The starting design is a nanobody directed at TusB, a subunit of a bacterial sulfurtransferase complex.

Target sequence: MLHIVKKSPYESSALNNAINYIRQGDIMLLTEDGVYAAKKGGKFSNLINEVLQKNHVYCLLADAKARGILESEVIENVKLLDYNGFVEKVVEHNPMTWA

Starting nanobody: QVQLQESGGGLVQAGGSLRLSCAASGNVRSIKVMGWYRQAPGKERELVASIIKSGGTNYADSVKGRFTISRDNAKNTVYLQMNSLKPEDTAVYYCAASEAYFEDPANIREDDYDYWGQGTQVTVSS

Predicted complex (target, then binder):
Amino acid sequence: MLHIVKKSPYESSALNNAINYIRQGDIMLLTEDGVYAAKKGGKFSNLINEVLQKNHVYCLLADAKARGILESEVIENVKLLDYNGFVEKVVEHNPMTWA
Amino acid sequence: QVQLQESGGGLVQAGGSLRLSCAASGNVRSIKVMGWYRQAPGKERELVASIIKSGGTNYADSVKGRFTISRDNAKNTVYLQMNSLKPEDTAVYYCAASEAYFEDPANIREDDYDYWGQGTQVTVSS
Repeated sequence: MLHIVKKSPYESSALNNAINYIRQGDIMLLTEDGVYAAKKGGKFSNLINEVLQKNHVYCLLADAKARGILESEVIENVKLLDYNGFVEKVVEHNPMTWA
Repeated sequence: QVQLQESGGGLVQAGGSLRLSCAASGNVRSIKVMGWYRQAPGKERELVASIIKSGGTNYADSVKGRFTISRDNAKNTVYLQMNSLKPEDTAVYYCAASEAYFEDPANIREDDYDYWGQGTQVTVSS
């Protein structure tokens, strides 16, 4: 299962709801305003690090850059994707969107 | 589901040259980044060089000007040309690959690599 998180963790429960549903073998992908969760040293970095212990977490680089998050400012072990990499994940997994 | 196989290691005198190869097989379309790491006995594994799919490269300071990483995308193979070898270059050399996307190869960390080869020994005698 691919959990796509589109809403900011500062404005929505989308991240927390995805975390409550995520199971072993599932992956998480942060897109749109969800990319704010991926910022190194941010309020949600400990929560993302907990998810990373059990699951792969991805972040769409284009969305991060659009919001002023540099590729070097993303939490360690969160994997950046370009658009083609995002499409590959959607093809490989069953998507569920959290907005 | 990507396998990496290194070759080309061996014994060489100081000042000599070696060329390492790393062939990728399996789901090679997902690979965005490849690199070389090395580990000498009793030391931590360290970056040697990395290359992104567009051809951008990054090198450890200790090898700049002596080593060259290159990539043959048609063969899914990465190379490390090692010139002016020194005894301190003695190590096991590991090929690594990642699906993660980077625009600046200097931002790639060791933890970003998903796939690792088994290593090839390089020994530089003085």

Both chains are numbered sequentially, without an antibody numbering scheme, and changes are always in the nanobody. All structures and binding outcomes here are computational estimates, and none has been measured.

The nanobody sits mainly on its CDR3 loop. Its Y101 pairs backbone to backbone with target L80, in a strand, while its E99, E103 and D114 form salt bridges with target K89, K65 and K79. From CDR1, K32 reaches target E88 on a helix.

## Trial 1

Y101 rests against target L61, L81 and D82, and D104 has a backbone hydrogen bond with target E71. What follows from Y to H at position 101 and D to T at position 104?

Result: The variant ranks worse and cannot be placed reliably. Polar histidine may suit the leucines poorly, though either change could be responsible.

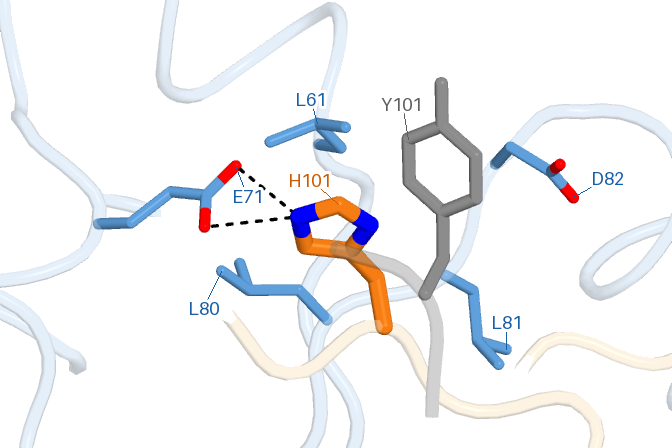
Y to H at position 101 near target L61, L80, L81 and D82, with the old side chain gray, the new one orange and target residues blue. Dashes in these pictures mark polar contacts in a single prediction; only those that persist from model to model count as bonds in the text.

## Trial 2

S30 grazes target E88, while E99 hydrogen-bonds to target Y58 and pairs with K89. How do S to R at position 30 and E to R at position 99 fare?

Result: Predicted binding is reduced, and the pose is uncertain. Arginine at 99 plausibly turns attraction to target K89 into repulsion.

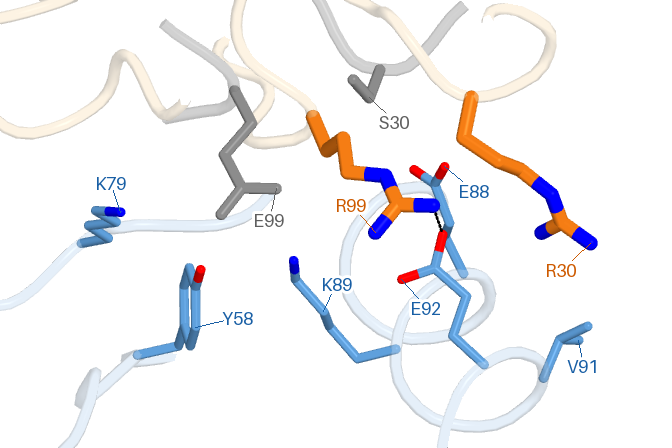
E to R at position 99 and S to R at position 30, with target Y58, E88 and K89.

## Trial 3

S30 still skims target E88, and Y101 lies against target L61, L81 and D82. What about S to L at position 30 with Y to F at position 101?

Result: Predicted binding is essentially unchanged, so the starting design stays. L30 leans on target E88, and F101 keeps the tyrosine's contacts, suggesting that the hydroxyl contributes little.

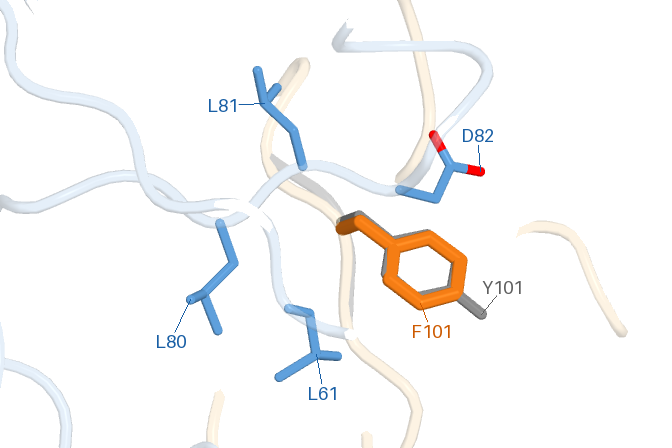
Y to F at position 101, with target L61, L80, L81 and D82.

## Trial 4

E99 engages target Y58 and K89, and Y101 sits along the target's L80 strand. What comes of E to N at position 99 and Y to V at position 101?

Result: This ranks better and becomes the best design so far. N99 hydrogen-bonds to target K89, while V101 nestles against target L80 and keeps the backbone bond. The pose shifts: nanobody Q1 and N27 gain hydrogen bonds with target E88, K32 leaves it, and E103 leaves target L61 and K65. The smaller side chains may permit this reseating, and valine suits strand pairing.

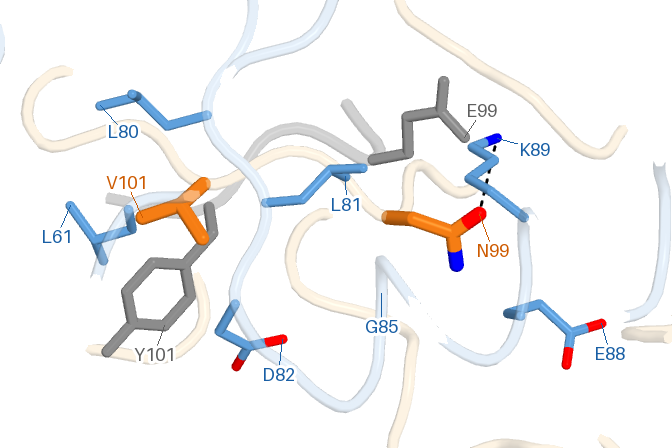
Y to V at position 101 and E to N at position 99, with target L80, L81 and K89.

## Trial 5

In the shifted pose, R29 brushes target N84 and A100 touches target K79. What do R to L at position 29 and A to W at position 100 do?

Result: The design ranks far worse, with no dependable pose. Tryptophan may be too bulky beside the paired strand, though its effect is not isolated.

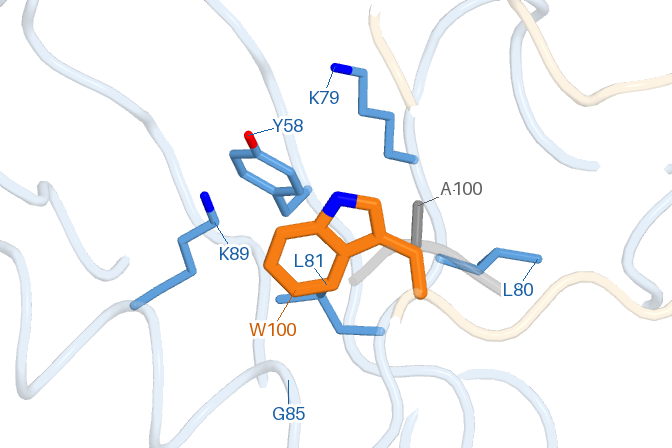
A to W at position 100, with target K79, L80 and L81.

## Trial 6

F102 has no steady partner, and Y115 lies against target E92 and hydrogen-bonds to it. How does F to Y at position 102 with Y to T at position 115 compare?

Result: Predicted binding is greatly reduced, and the placement is unreliable. Threonine is probably too short to reach target E92 as tyrosine does.

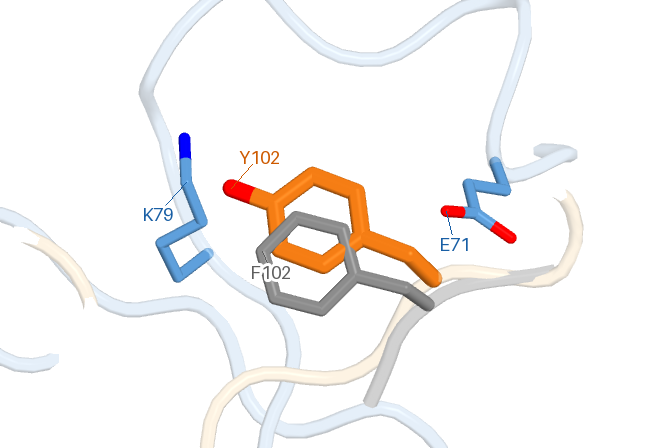
F to Y at position 102, overlaid on the earlier pose, with target E71 and K79.

## Trial 7

S30 now rests on target E88, and R109 hydrogen-bonds to target N77. What happens with S to G at position 30 and R to K at position 109?

Result: The pair ranks worse. K109 keeps the N77 bond and adds a salt bridge to target E76, but G30 only grazes target N84. Nanobody Q1 loses target E88, and A100 loses target K79. Weaker contact around E88 may outweigh the new bridge.

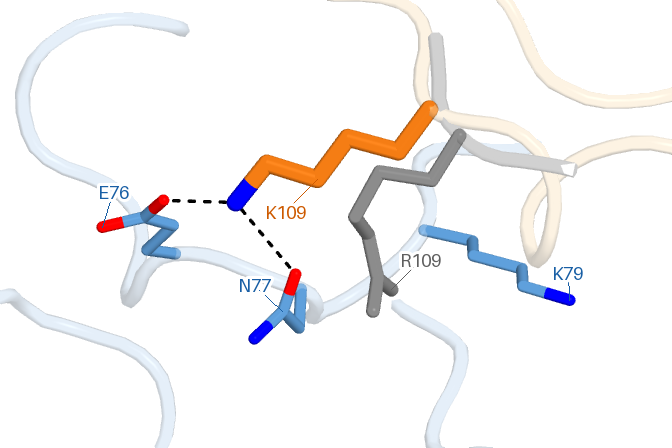
R to K at position 109, with target E76, N77 and K79.

## Trial 8

K32 now forms a salt bridge with target D82, and F102 still lacks a partner. What is the effect of K to N at position 32 and F to Y at position 102?

Result: Predicted binding is improved, and both changes carry forward. N32 hydrogen-bonds to target D82, and Y102 lightly touches target K79. These contacts do not clearly explain the gain, but tolerance of Y102 points toward position 115 as the problem in trial 6.

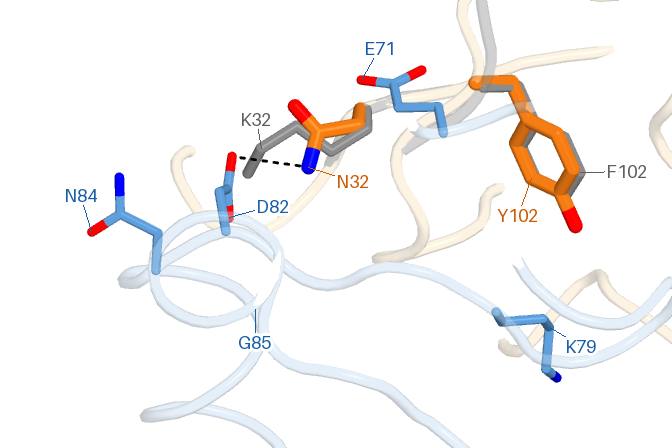
K to N at position 32 and F to Y at position 102, with target K79 and D82.

## Trial 9

D111 skims target H56 and K79, while Y115 holds target E92. Where do D to T at position 111 and Y to F at position 115 lead?

Result: The variant ranks far worse and has no trustworthy pose. Phenylalanine lacks the hydroxyl that bonds to target E92, a likely cost, although the lost charge at 111 may also matter.

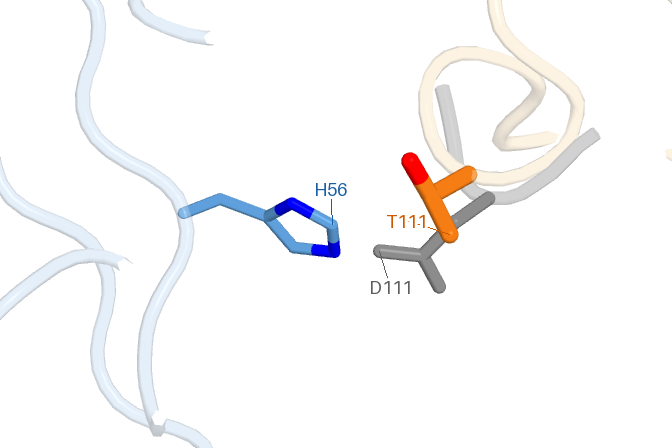
D to T at position 111, overlaid on the earlier pose, with target H56.

## Trial 10

Y102 brushes target K79, and Y115 bonds to target E92. What about Y to P at position 102 and Y to G at position 115?

Result: Predicted binding is sharply reduced, leaving the pose unresolved. Proline may distort the loop, and glycine offers target E92 no side chain. Each replacement of Y115 has accompanied a large drop, though always with another change.

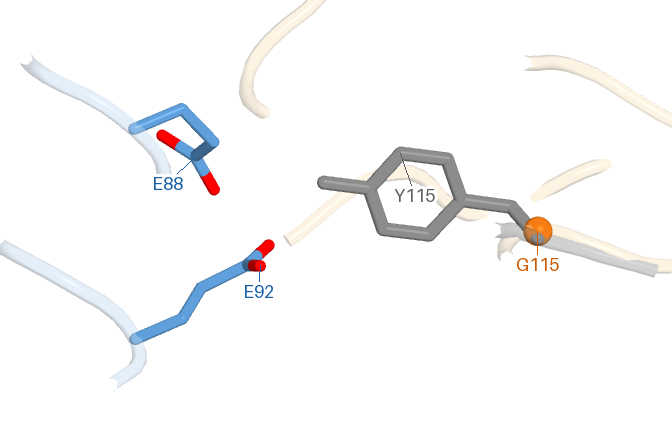
Y to G at position 115, overlaid on the earlier pose, with target E88 and E92.

## Trial 11

D112 pairs with target K79, while D114 pairs with target K89 and hydrogen-bonds to Y58. What follows from D to N at both positions 112 and 114?

Result: This ranks far worse. N112 still touches target K79, but N114 hardly meets its partners, and both salt bridges vanish. Nanobody S30 gains contact with target N84. Since the shapes change little, the lost charges are the likely cause.

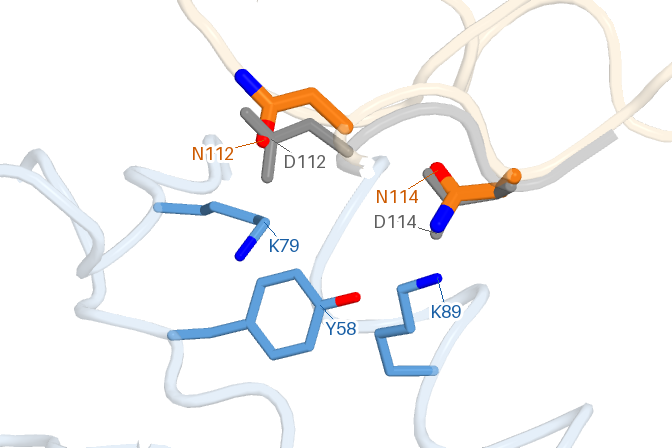
D to N at positions 112 and 114, with target Y58, K79 and K89.

## Trial 12

N32 hydrogen-bonds to target D82, and N99 to target K89. How do N to K at position 32 and N to Y at position 99 fare?

Result: Predicted binding is much reduced. K32 regains its D82 salt bridge, while Y99 leaves K89 for target E88 and E92. Nanobody Q1 and S30 lose target E88, and A100 loses target K79. The large ring may disturb the fit against the helix.

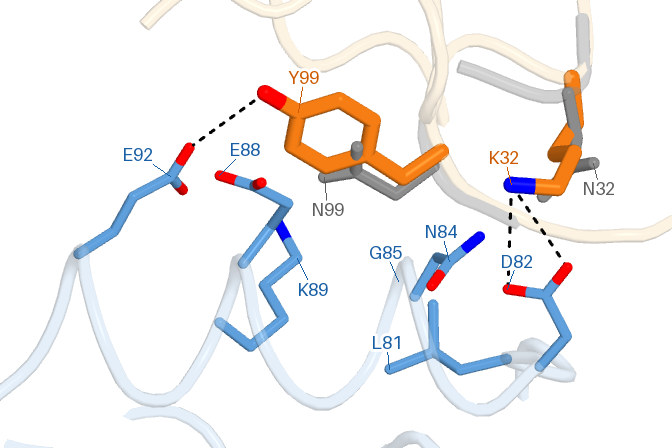
N to Y at position 99 and N to K at position 32, with target D82, E88, K89 and E92.

## Trial 13

N99 bonds to target K89, and D111 lightly touches target H56 and K79. What comes of N to I at position 99 and D to S at position 111?

Result: The design ranks worse. I99 lies against target L81 and K89, and S111 grazes target K79. CDR1 trades some E88 contacts for others and gains target N84, while nanobody D114 loses its salt bridge. Target K89 thus loses two polar partners, which probably hurts.

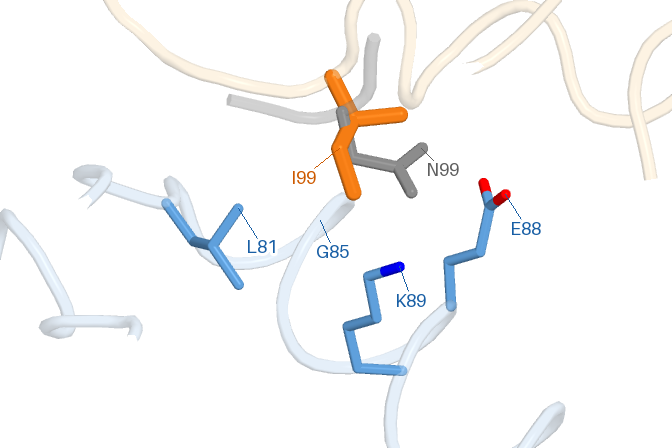
N to I at position 99, with target L81, E88 and K89.

## Trial 14

Y102 skims target K79, with which D112 forms a salt bridge. What do Y to D at position 102 and D to Q at position 112 do?

Result: Predicted binding is reduced. Q112 touches target K79 without the bridge, D102 brings negative charge near target E71, and nanobody E103 loses its contact there. Lost attraction and added repulsion could both contribute.

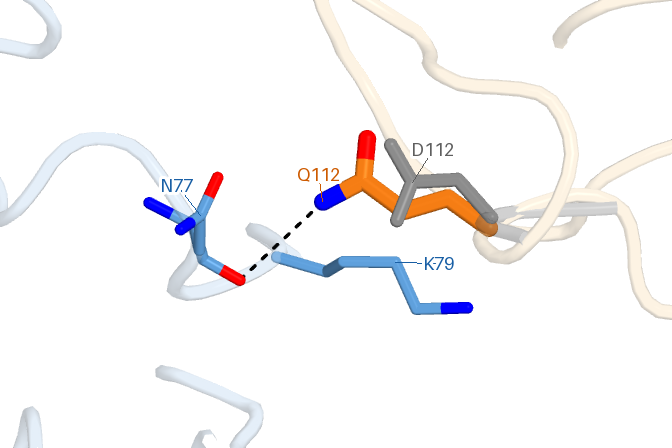
D to Q at position 112, with target N77 and K79.

## Trial 15

R109 bonds to target N77, and D114 to target Y58 and K89. How does R to P at position 109 with D to F at position 114 compare?

Result: It ranks far worse and cannot be positioned with confidence. Neither new side chain can make those polar bonds, and proline may also bend the loop unfavorably.

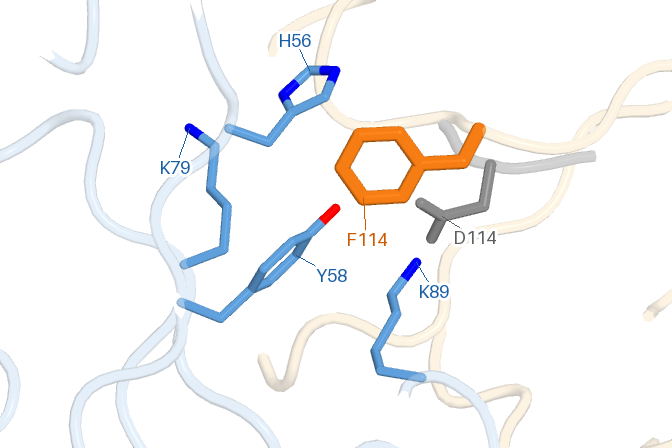
D to F at position 114, with target Y58, K79 and K89.

## Trial 16

S98 has no steady target contact, and R109 bonds to target N77. What happens with S to G at position 98 and R to K at position 109?

Result: The pair ranks better and is now the best design so far. K109 keeps the N77 bond and bridges to target E76. Nanobody D111 gains contact with target H56 and a salt bridge to K79, although A100 and V101 lose some packing. K109 also appeared in trial 7, so its value seems to depend on context. G98 has no steady partner but may let the loop settle.

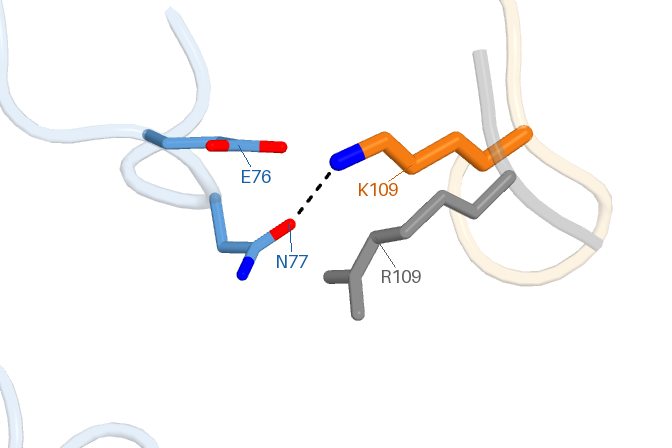
R to K at position 109, with target E76 and N77.

## Trial 17

V101 pairs with target L80 and touches L81 and D82, while D114 bridges to target K89. What about V to T at position 101 and D to G at position 114?

Result: Predicted binding is greatly reduced. T101 keeps those contacts and adds packing with target L61 and L80, but G114 has no steady partner. Nanobody K109 loses its bond to target N77, and D111 leaves target H56. The missing K89 bridge is the likelier cause.

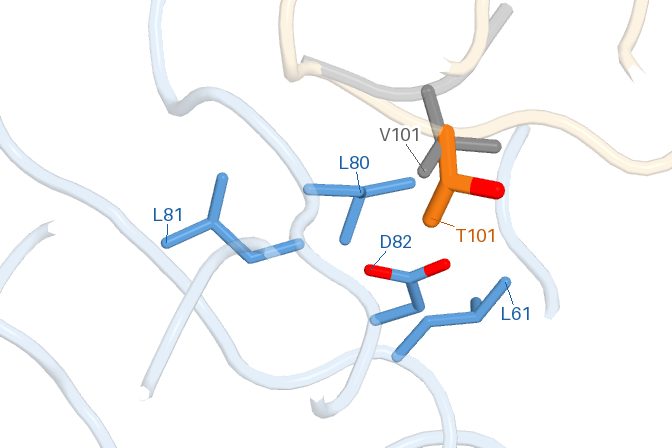
V to T at position 101, with target L61, L80, L81 and D82.

## Trial 18

N99 bonds to target K89, and A100 grazes target K79, L80 and L81. Where do N to E at position 99 and A to M at position 100 lead?

Result: The variant ranks far worse, and its pose is uncertain. Methionine may crowd the strand, as tryptophan may have, and glutamate may not suit the shifted pose.

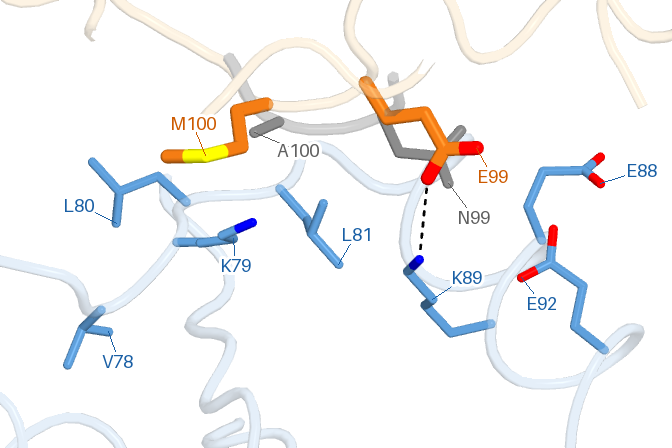
N to E at position 99 and A to M at position 100, with target K79, L80, L81 and K89.

## Trial 19

D112 and D114 bridge to target K79 and K89. What is the effect of D to E at both positions 112 and 114?

Result: Predicted binding is much reduced. Both bridges survive and E114 hydrogen-bonds to target Y58, but nanobody D111 loses target H56 and K79. The longer side chains may displace their neighbor, suggesting that length matters alongside charge.

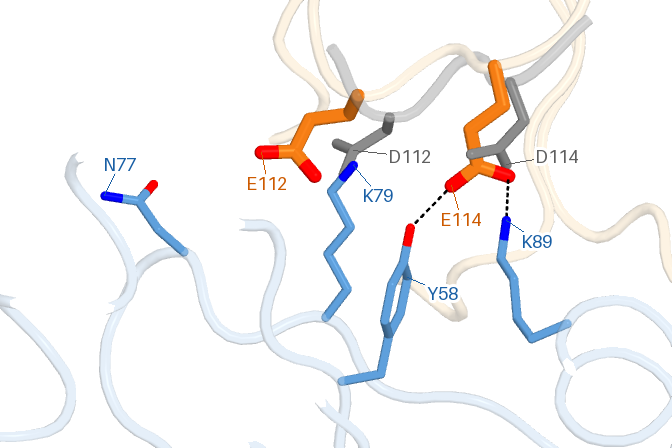
D to E at positions 112 and 114, with target Y58, K79 and K89.

## What this target wants

The best design overall comes from trial 16 and carries N32, G98, N99, V101, Y102 and K109. It ranks far better than the start, with a moderately confident predicted interface.

Final nanobody: QVQLQESGGGLVQAGGSLRLSCAASGNVRSINVMGWYRQAPGKERELVASIIKSGGTNYADSVKGRFTISRDNAKNTVYLQMNSLKPEDTAVYYCAAGNAVYEDPANIKEDDYDYWGQGTQVTVSS

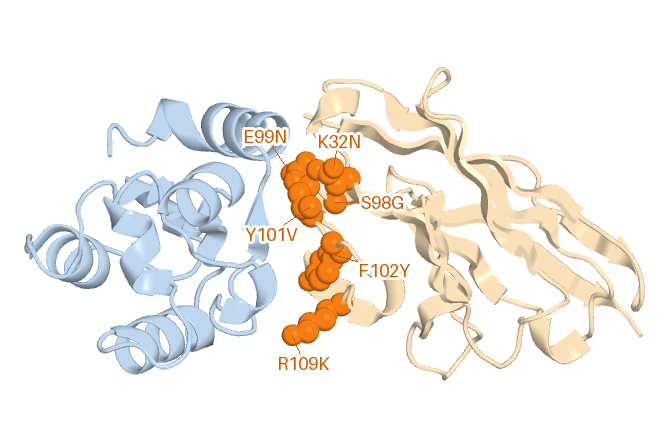
The final complex, with the target pale blue, the nanobody pale orange and side chains differing from the start as orange spheres.

Because changes came in pairs, preferences at single positions remain inferences. The predictions favor aspartates at nanobody positions 111 and 112 for target K79, and at 114 for target K89. They favor asparagine at 99 for K89, tyrosine at 115 for E92, and a compact valine at 101, pairing its backbone with target L80. Around this core, nanobody Q1, N27 and S30 meet target E88, N32 bonds to target D82, and K109, accompanied by G98, reaches target E76 and N77.

The predictions argue against neutralizing or lengthening the aspartates at 112 and 114, replacing Y115, adding bulk at 99 or 100, and placing more negative charge near target E71.